The target is a MarR family DNA-binding transcriptional regulator from Bacillota.

Target sequence: MEKNVTIGQVNAAIYRNIQMLLSSTLNDLDIKNGQYDFFLVISLWEGLSQKELSEHLHISKSTTAKAVKNLTEKGYVRRQKDERDGRIEHLYLTEKGREKSPFVQSIFQKIIDVSTKGLSQTEITQLLTLMQKVLDNIISENMLLSEKEYENE

Starting minibinder sequence: MSEKEEKKEEKKEKMRKILEEFLPSAKKRIPELAEEITEIIAKLAGMPSGSGEAKELKIELAVLFIQFFMTINQAFNTVEALQKMQ

Structure prediction before any mutation:
Amino acid sequence: MEKNVTIGQVNAAIYRNIQMLLSSTLNDLDIKNGQYDFFLVISLWEGLSQKELSEHLHISKSTTAKAVKNLTEKGYVRRQKDERDGRIEHLYLTEKGREKSPFVQSIFQKIIDVSTKGLSQTEITQLLTLMQKVLDNIISENMLLSEKEYENE
Amino acid sequence: MSEKEEKKEEKKEKMRKILEEFLPSAKKRIPELAEEITEIIAKLAGMPSGSGEAKELKIELAVLFIQFFMTINQAFNTVEALQKMQ
């Protein structure tokens, strides 16, 4: 079995279908696919900085800035400058954002319940471990290939 | 080479470096996500269902679960993109 390609396609399908569930259930909020995570993290940890949001989600600063801008323009999020360092902006929900937060949270809770239905705690832990091994093997092989190409130049 | 072509090559090289830097970051982050997810699952097993704390932990679990698959998806896309740049 060609594990790295087939496994990658299954993983992409899982992520894509989770995003479709989010968009189909949360369509009325007019939040772009992939930006619901930003809204939810802000709702769980109001007061975090935009840098901390980027680091928590492990998403680039530029992508994070675009998501925060969109959420702000839609009226869900507001920025507040730090009193000691004006370069730092803290993120909070607006009243509109707080009104919608429980519904968004309930949909994410449903996603985890549906996704793990029929899986024991042991099976979930094993799934995570196996996916880590697959990813580690693929990343390590590609890093080795890059080193060999550099040396042959 | 024209000035436009030189800037295009500089942009491609910057993109390659960004993609190459992502892979070690993903390799470090994925085990951290898996550990956090496993810890939350263990905590939830010892809690009364429906408590406020259990509800908050379940929401955090959902965020981390999605982030796990997203990060793996980004790593596979990064490997594919680097292979196409060869």

All structures and binding outcomes here are computational estimates, and none has been measured.

We begin with T38E/I59L/Q86N in the binder. Its Ile59, on the second helix, rests against the target's Leu44 and Gln105, while Thr38 and the terminal Gln86 only graze the target. With these substitutions, the binder is expected to bind about as tightly, so we keep the starting design. Glu38 meets target Thr125, and Leu59 adds target Phe108 and Gln109, but contacts slip elsewhere, perhaps offsetting the gains.

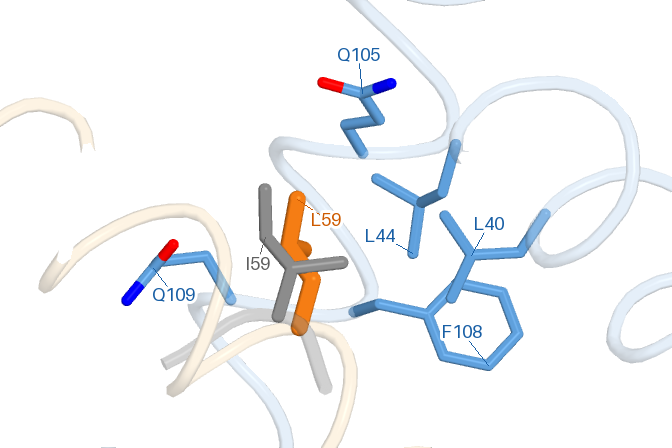
I59L beside target Leu44, Gln105, Phe108 and Gln109, with the old side chain gray, the new one orange and target residues blue. In every panel, a dashed line is a polar contact in that particular model; the text follows the consensus of the predictions, so the two can differ.

L23V/A26G/A34I changes the binder's first helix, where Leu23 leans on target Ile139, Ala26 brushes it, and Ala34 faces target Leu128 and Gln132. Computationally, this variant binds less well than the best design so far. Val23 hardly reaches Ile139, and Ile34 finds no new partners. Lost packing and a helix loosened by glycine are both plausible causes.

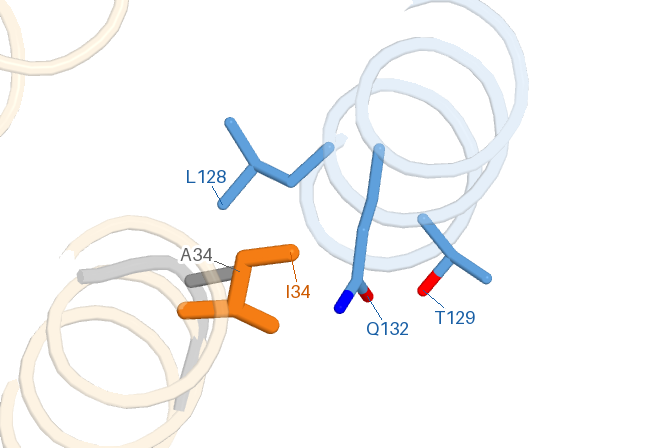
A34I with target Leu128, Thr129 and Gln132.

In I37T/I59L/A75P, the original Ile37 touches target Leu128, Ile59 touches Leu44 and Gln105, and Ala75 touches Leu135. The binder's predicted hold loosens greatly, and the complex cannot be modelled reliably. Leu59 was tolerated earlier, so suspicion falls on the polar threonine and especially the proline, which tends to break helices.

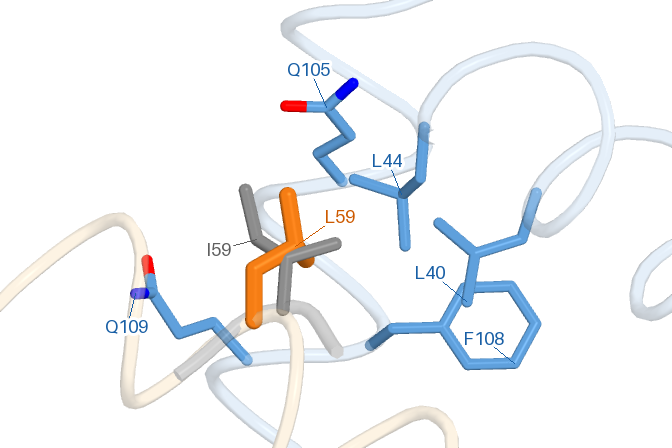
I59L with target Leu40, Leu44, Gln105 and Phe108.

Q86R replaces only the binder's terminal glutamine, which skims target Glu149. With Q86R, the binder is expected to bind about as tightly, and we leave it behind. The arginine forms a salt bridge with Glu149 and hydrogen bonds to target Asn142 and Ser146. At a flexible chain end, such bonds probably earn little over bonds to water.

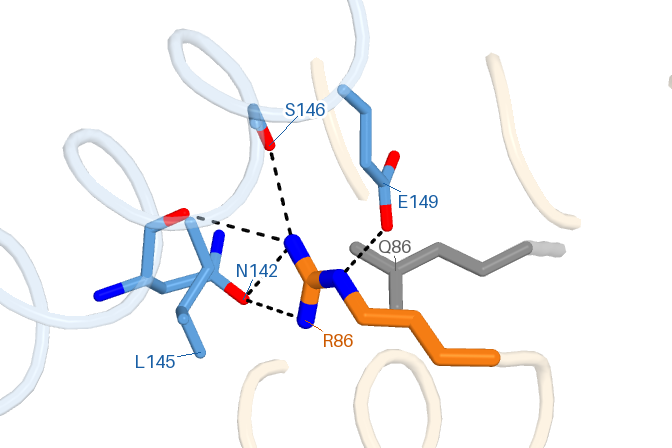
Q86R with target Asn142, Ser146 and Glu149.

F68L alters a second-helix ring that lies against target Leu128 and Met131. Computationally, this binder compares very unfavorably with the best design so far. Leucine keeps Met131 but loses Leu128, and the binder's Ile30 and Ala34 also lose contacts nearby. Being hydrophobic is apparently not enough here: the site seems to need the ring's reach.

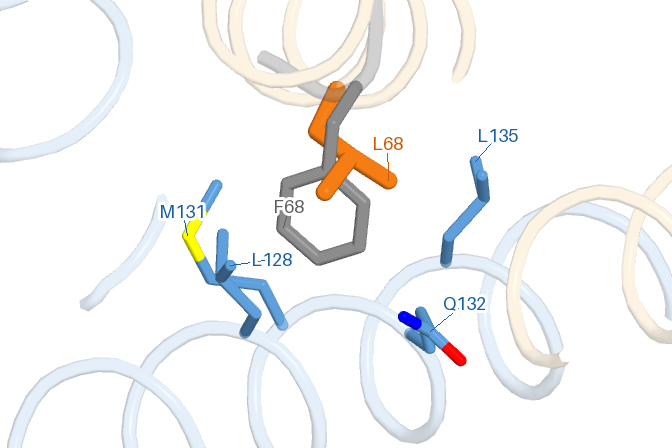
F68L with target Leu128, Met131, Gln132 and Leu135.

Next comes I72A/F76V/Q83R. The binder's Ile72 contacts target Asn11 and Met131, Phe76 spans Gly8 and Ile138, and Gln83 grazes Asn142. The modelled hold loosens sharply. Ala72 touches target Leu135 instead, Val76 scarcely reaches that residue, and Arg83 gains nothing. Shrinking two neighboring side chains probably leaves a hollow, though this variant cannot tell us which matters more.

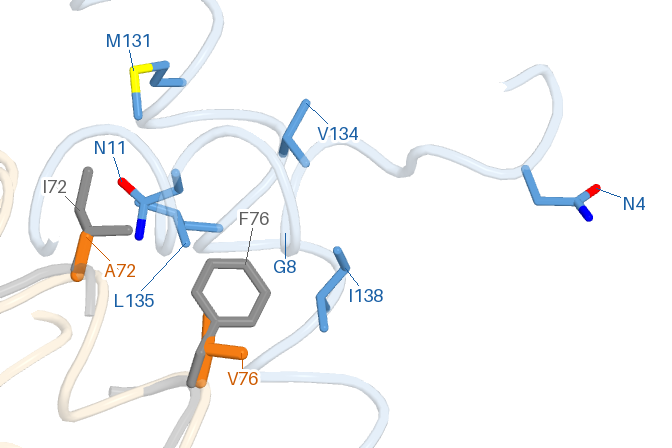
F76V and I72A with target Gly8, Asn11, Met131, Leu135 and Ile138.

L23W/F68Y/A75M enlarges three binder residues: Leu23 at target Ile139, Phe68 at Leu128 and Met131, and Ala75 at Leu135. The binder is expected to bind about as tightly, so the starting design stays. Trp23 spreads to target Asn142 and Met143, and Met75 shifts to Ile139. Tyr68 keeps both partners, which fits the idea that a phenylalanine-sized ring suits this spot.

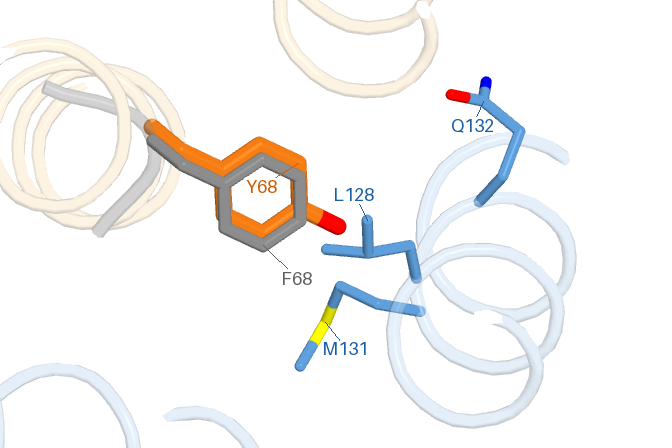
F68Y with target Leu128, Met131 and Gln132.

K58V removes a binder lysine that touches target Gln109 and forms a salt bridge with Asp113. Computationally, the variant binds comparably to the best design so far, and is not kept. Valine retains Gln109 and gives up the charge pair, which therefore seems to contribute little.

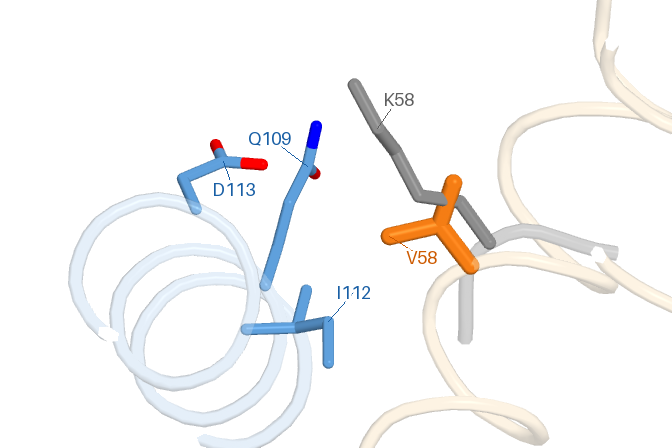
K58V with target Gln109, Ile112 and Asp113.

F76K changes just the binder ring between target Gly8 and Ile138. The predicted hold becomes far looser. Lysine finds no stable partner on the target. Glycine's lack of a side chain leaves room for a flat ring, and a flexible, charged residue presumably cannot fill that largely nonpolar space.

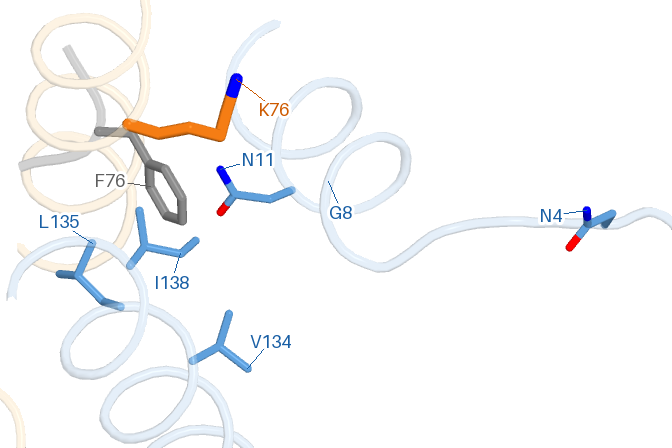
F76K with target Gly8, Val134, Leu135 and Ile138.

Now consider F65W. The binder's Phe65, on the second helix, sits against target Ile112, Ser115 and Thr116. With F65W, the binder is expected to bind more tightly, and this becomes the best design so far. Tryptophan keeps those partners, reaches target Ile124 and hydrogen bonds to Ser115. The likely advantage is that one side chain offers both a broader surface and a ring NH for a polar neighbor.

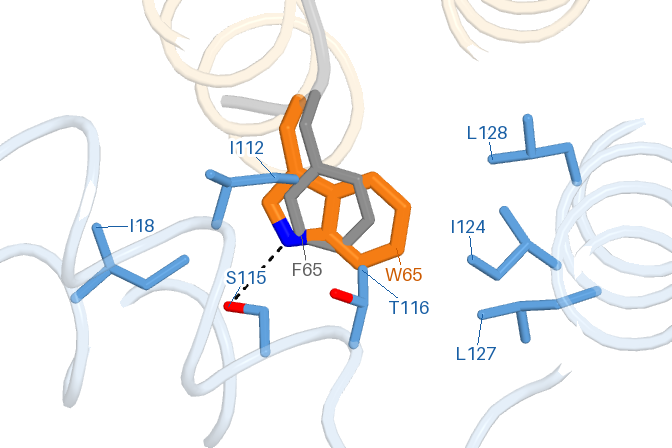
F65W with target Ile112, Ser115, Thr116 and Ile124.

On that background comes L61R/N73A/F76I. The binder's Leu61 touches target Ile112, Asn73 touches Ala12 and Tyr15, and Phe76 touches Gly8, Leu135 and Ile138. Computationally, binding is far poorer, with no trustworthy arrangement of the complex. Losing the ring at 76 is again a suspect, but so is placing a charge beside Ile112.

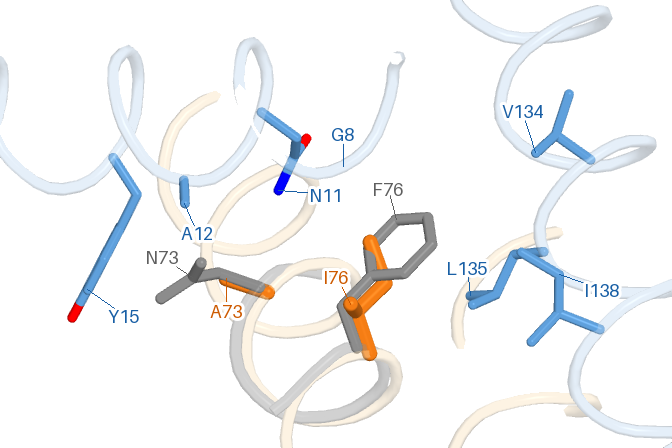
F76I and N73A with target Gly8, Ala12, Tyr15, Leu135 and Ile138.

I59Q puts an amide where the binder's isoleucine meets target Leu40, Leu44 and Gln105. The modelled hold loosens. Glutamine hydrogen bonds to the backbone of Gln105 but loses Leu40, and the binder's Val63 loses target Phe108. Since leucine was tolerated here in the first variant, the patch seems to prefer a hydrocarbon to an extra hydrogen bond.

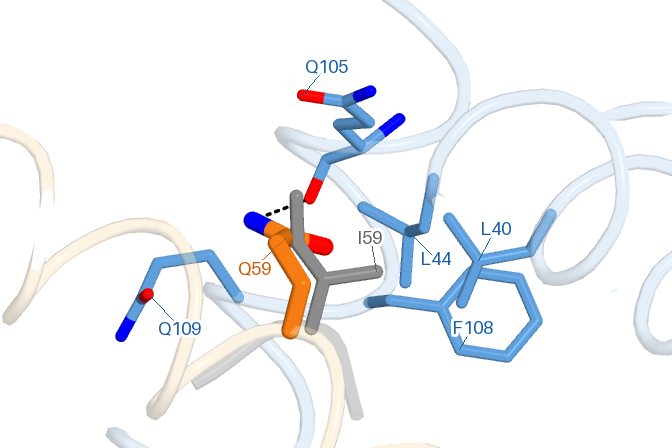
I59Q with target Leu40, Leu44, Gln105 and Phe108.

In K55E/W65F/F69W, the original Lys55 grazes target Gln109, and Trp65 holds the site around Ser115. The binder's Phe69 touches target Ile14 and hydrogen bonds through backbone to Asn11. The binder is expected to bind far less tightly. Trp69 reaches more widely, to target Ile18, Leu127 and Met131, but Phe65 retains only Ile112. Undoing F65W probably explains part of the drop, and Trp69 may crowd its neighbors.

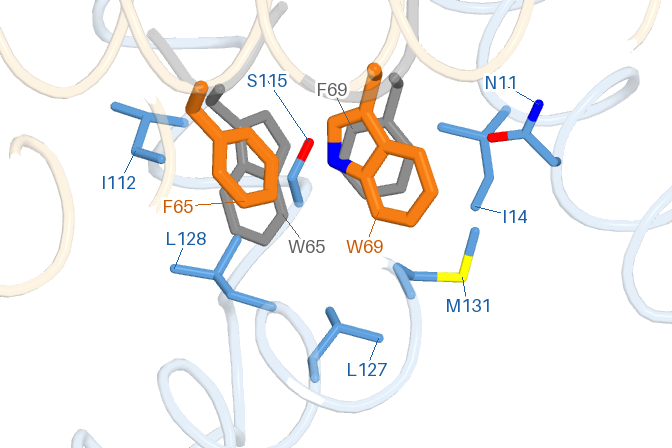
W65F and F69W with target Asn11, Ile14, Ile112, Ser115 and Met131.

E13R/E20M/I72A replaces two first-helix glutamates with no lasting target contact, along with Ile72, which meets target Asn11, Met131 and Leu135. Computationally, this variant binds better than the best design so far, and we carry all three substitutions forward. Arg13 stays free, Met20 reaches target Ser146, and Ala72 keeps Leu135. The binder's Phe76 now also touches target Ile7, so the smaller alanine may let that ring settle in, something impossible when I72A came with F76V. Removing negative charge could help too, and we cannot separate these effects.

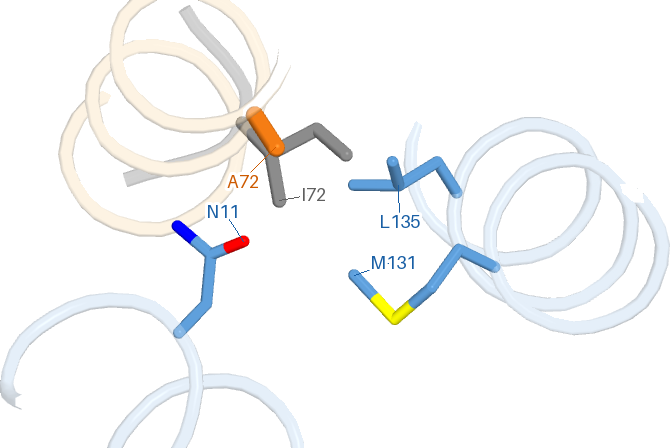
I72A with target Asn11, Met131 and Leu135.

From this design we try F68W/M70I/V79H. The binder's Phe68 contacts target Leu128 and Met131, Met70 contacts Tyr15, and Val79 contacts Ile138 and Asn142. The predicted hold loosens greatly. Each new residue keeps the old partners, with His79 hydrogen bonding to Asn142, so their contacts offer little explanation. The binder's Phe69 and Asn73 lose target Tyr15 and Ala12, hinting that the new shapes shift the helix.

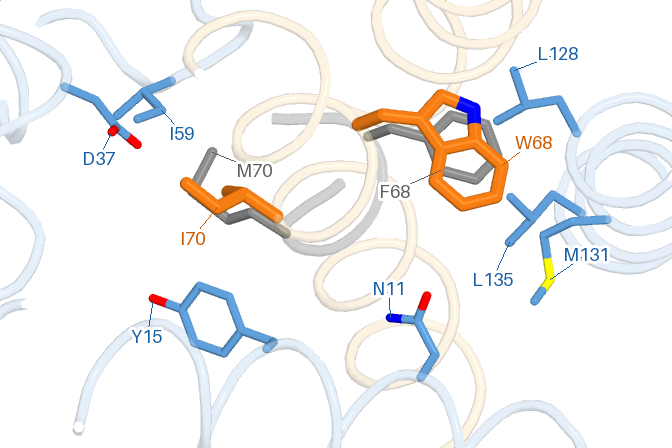
F68W and M70I with target Tyr15, Leu128 and Met131.

N73H changes a binder residue resting on target Ala12. With N73H, the binder is expected to bind about as tightly, and we keep asparagine. Histidine adds target Tyr15, while the binder's Gln67 loses target Leu57. The position seems to accept a larger polar group without rewarding it.

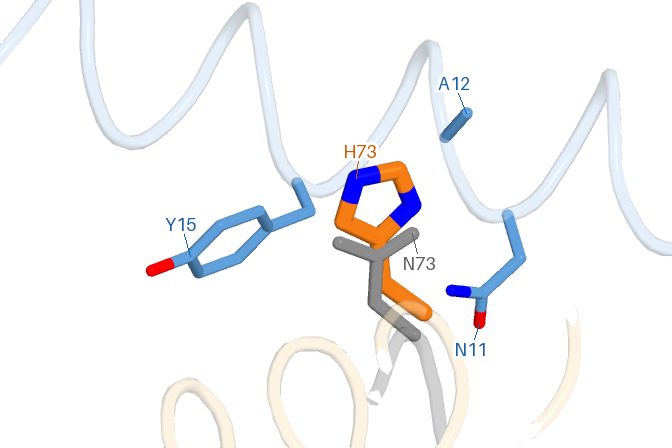
N73H with target Asn11, Ala12 and Tyr15.

In L23F/F68L/Q83M, the original Leu23 touches target Ile139 and Met143, Phe68 touches Leu128 and Met131, and Gln83 skims Asn142. Computationally, this binder falls far below the best design so far. Phe23 adds Asn142, Met83 drifts clear, and Leu68 again loses Leu128. F68L was very costly on its own, making it the likeliest cause.

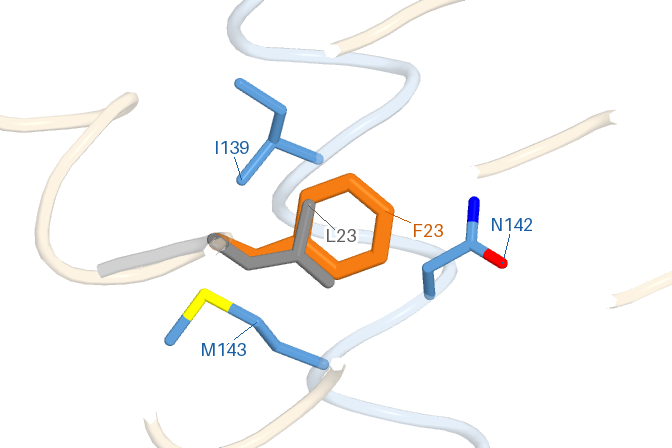
L23F with target Ile139, Asn142 and Met143.

The best design overall carries E13R/E20M/F65W/I72A. It has a confidently modelled interface and is predicted to bind far better than the starting design.

Final sequence: MSEKEEKKEEKKRKMRKILMEFLPSAKKRIPELAEEITEIIAKLAGMPSGSGEAKELKIELAVLWIQFFMTANQAFNTVEALQKMQ

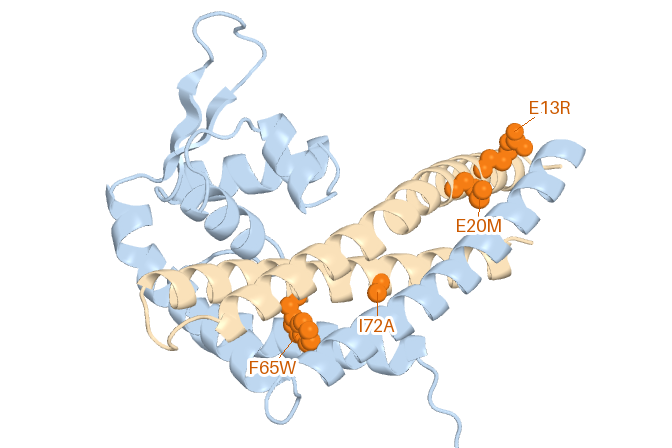
The whole final complex, with the target pale blue, the binder pale orange and side chains that differ from the start as orange spheres.

So what does this target want? The predictions favor a row of aromatic residues on the binder's second helix. At 65 they favor tryptophan, which reaches target Ile124 and hydrogen bonds to Ser115. At 68 they favor phenylalanine, or possibly tyrosine, across target Leu128 and Met131. At 76 they favor phenylalanine between target Gly8 and Ile138. Phe69 also stays, although its replacement was never tested alone.

Around those rings, the predictions favor a branched hydrocarbon at binder position 59, facing target Leu40 and Leu44, and at least leucine's bulk at 23, facing target Ile139. Ala72, Met20 and Arg13 are supported only as a group.

The changes to avoid are shrinking the rings at 68 and 76, making 59 polar or 76 charged, and probably putting proline or glycine within the helices. Salt bridges at binder positions 58 and 86 make little predicted difference. The computed preference is for closely fitting nonpolar surfaces, with hydrogen bonds added where they preserve that fit.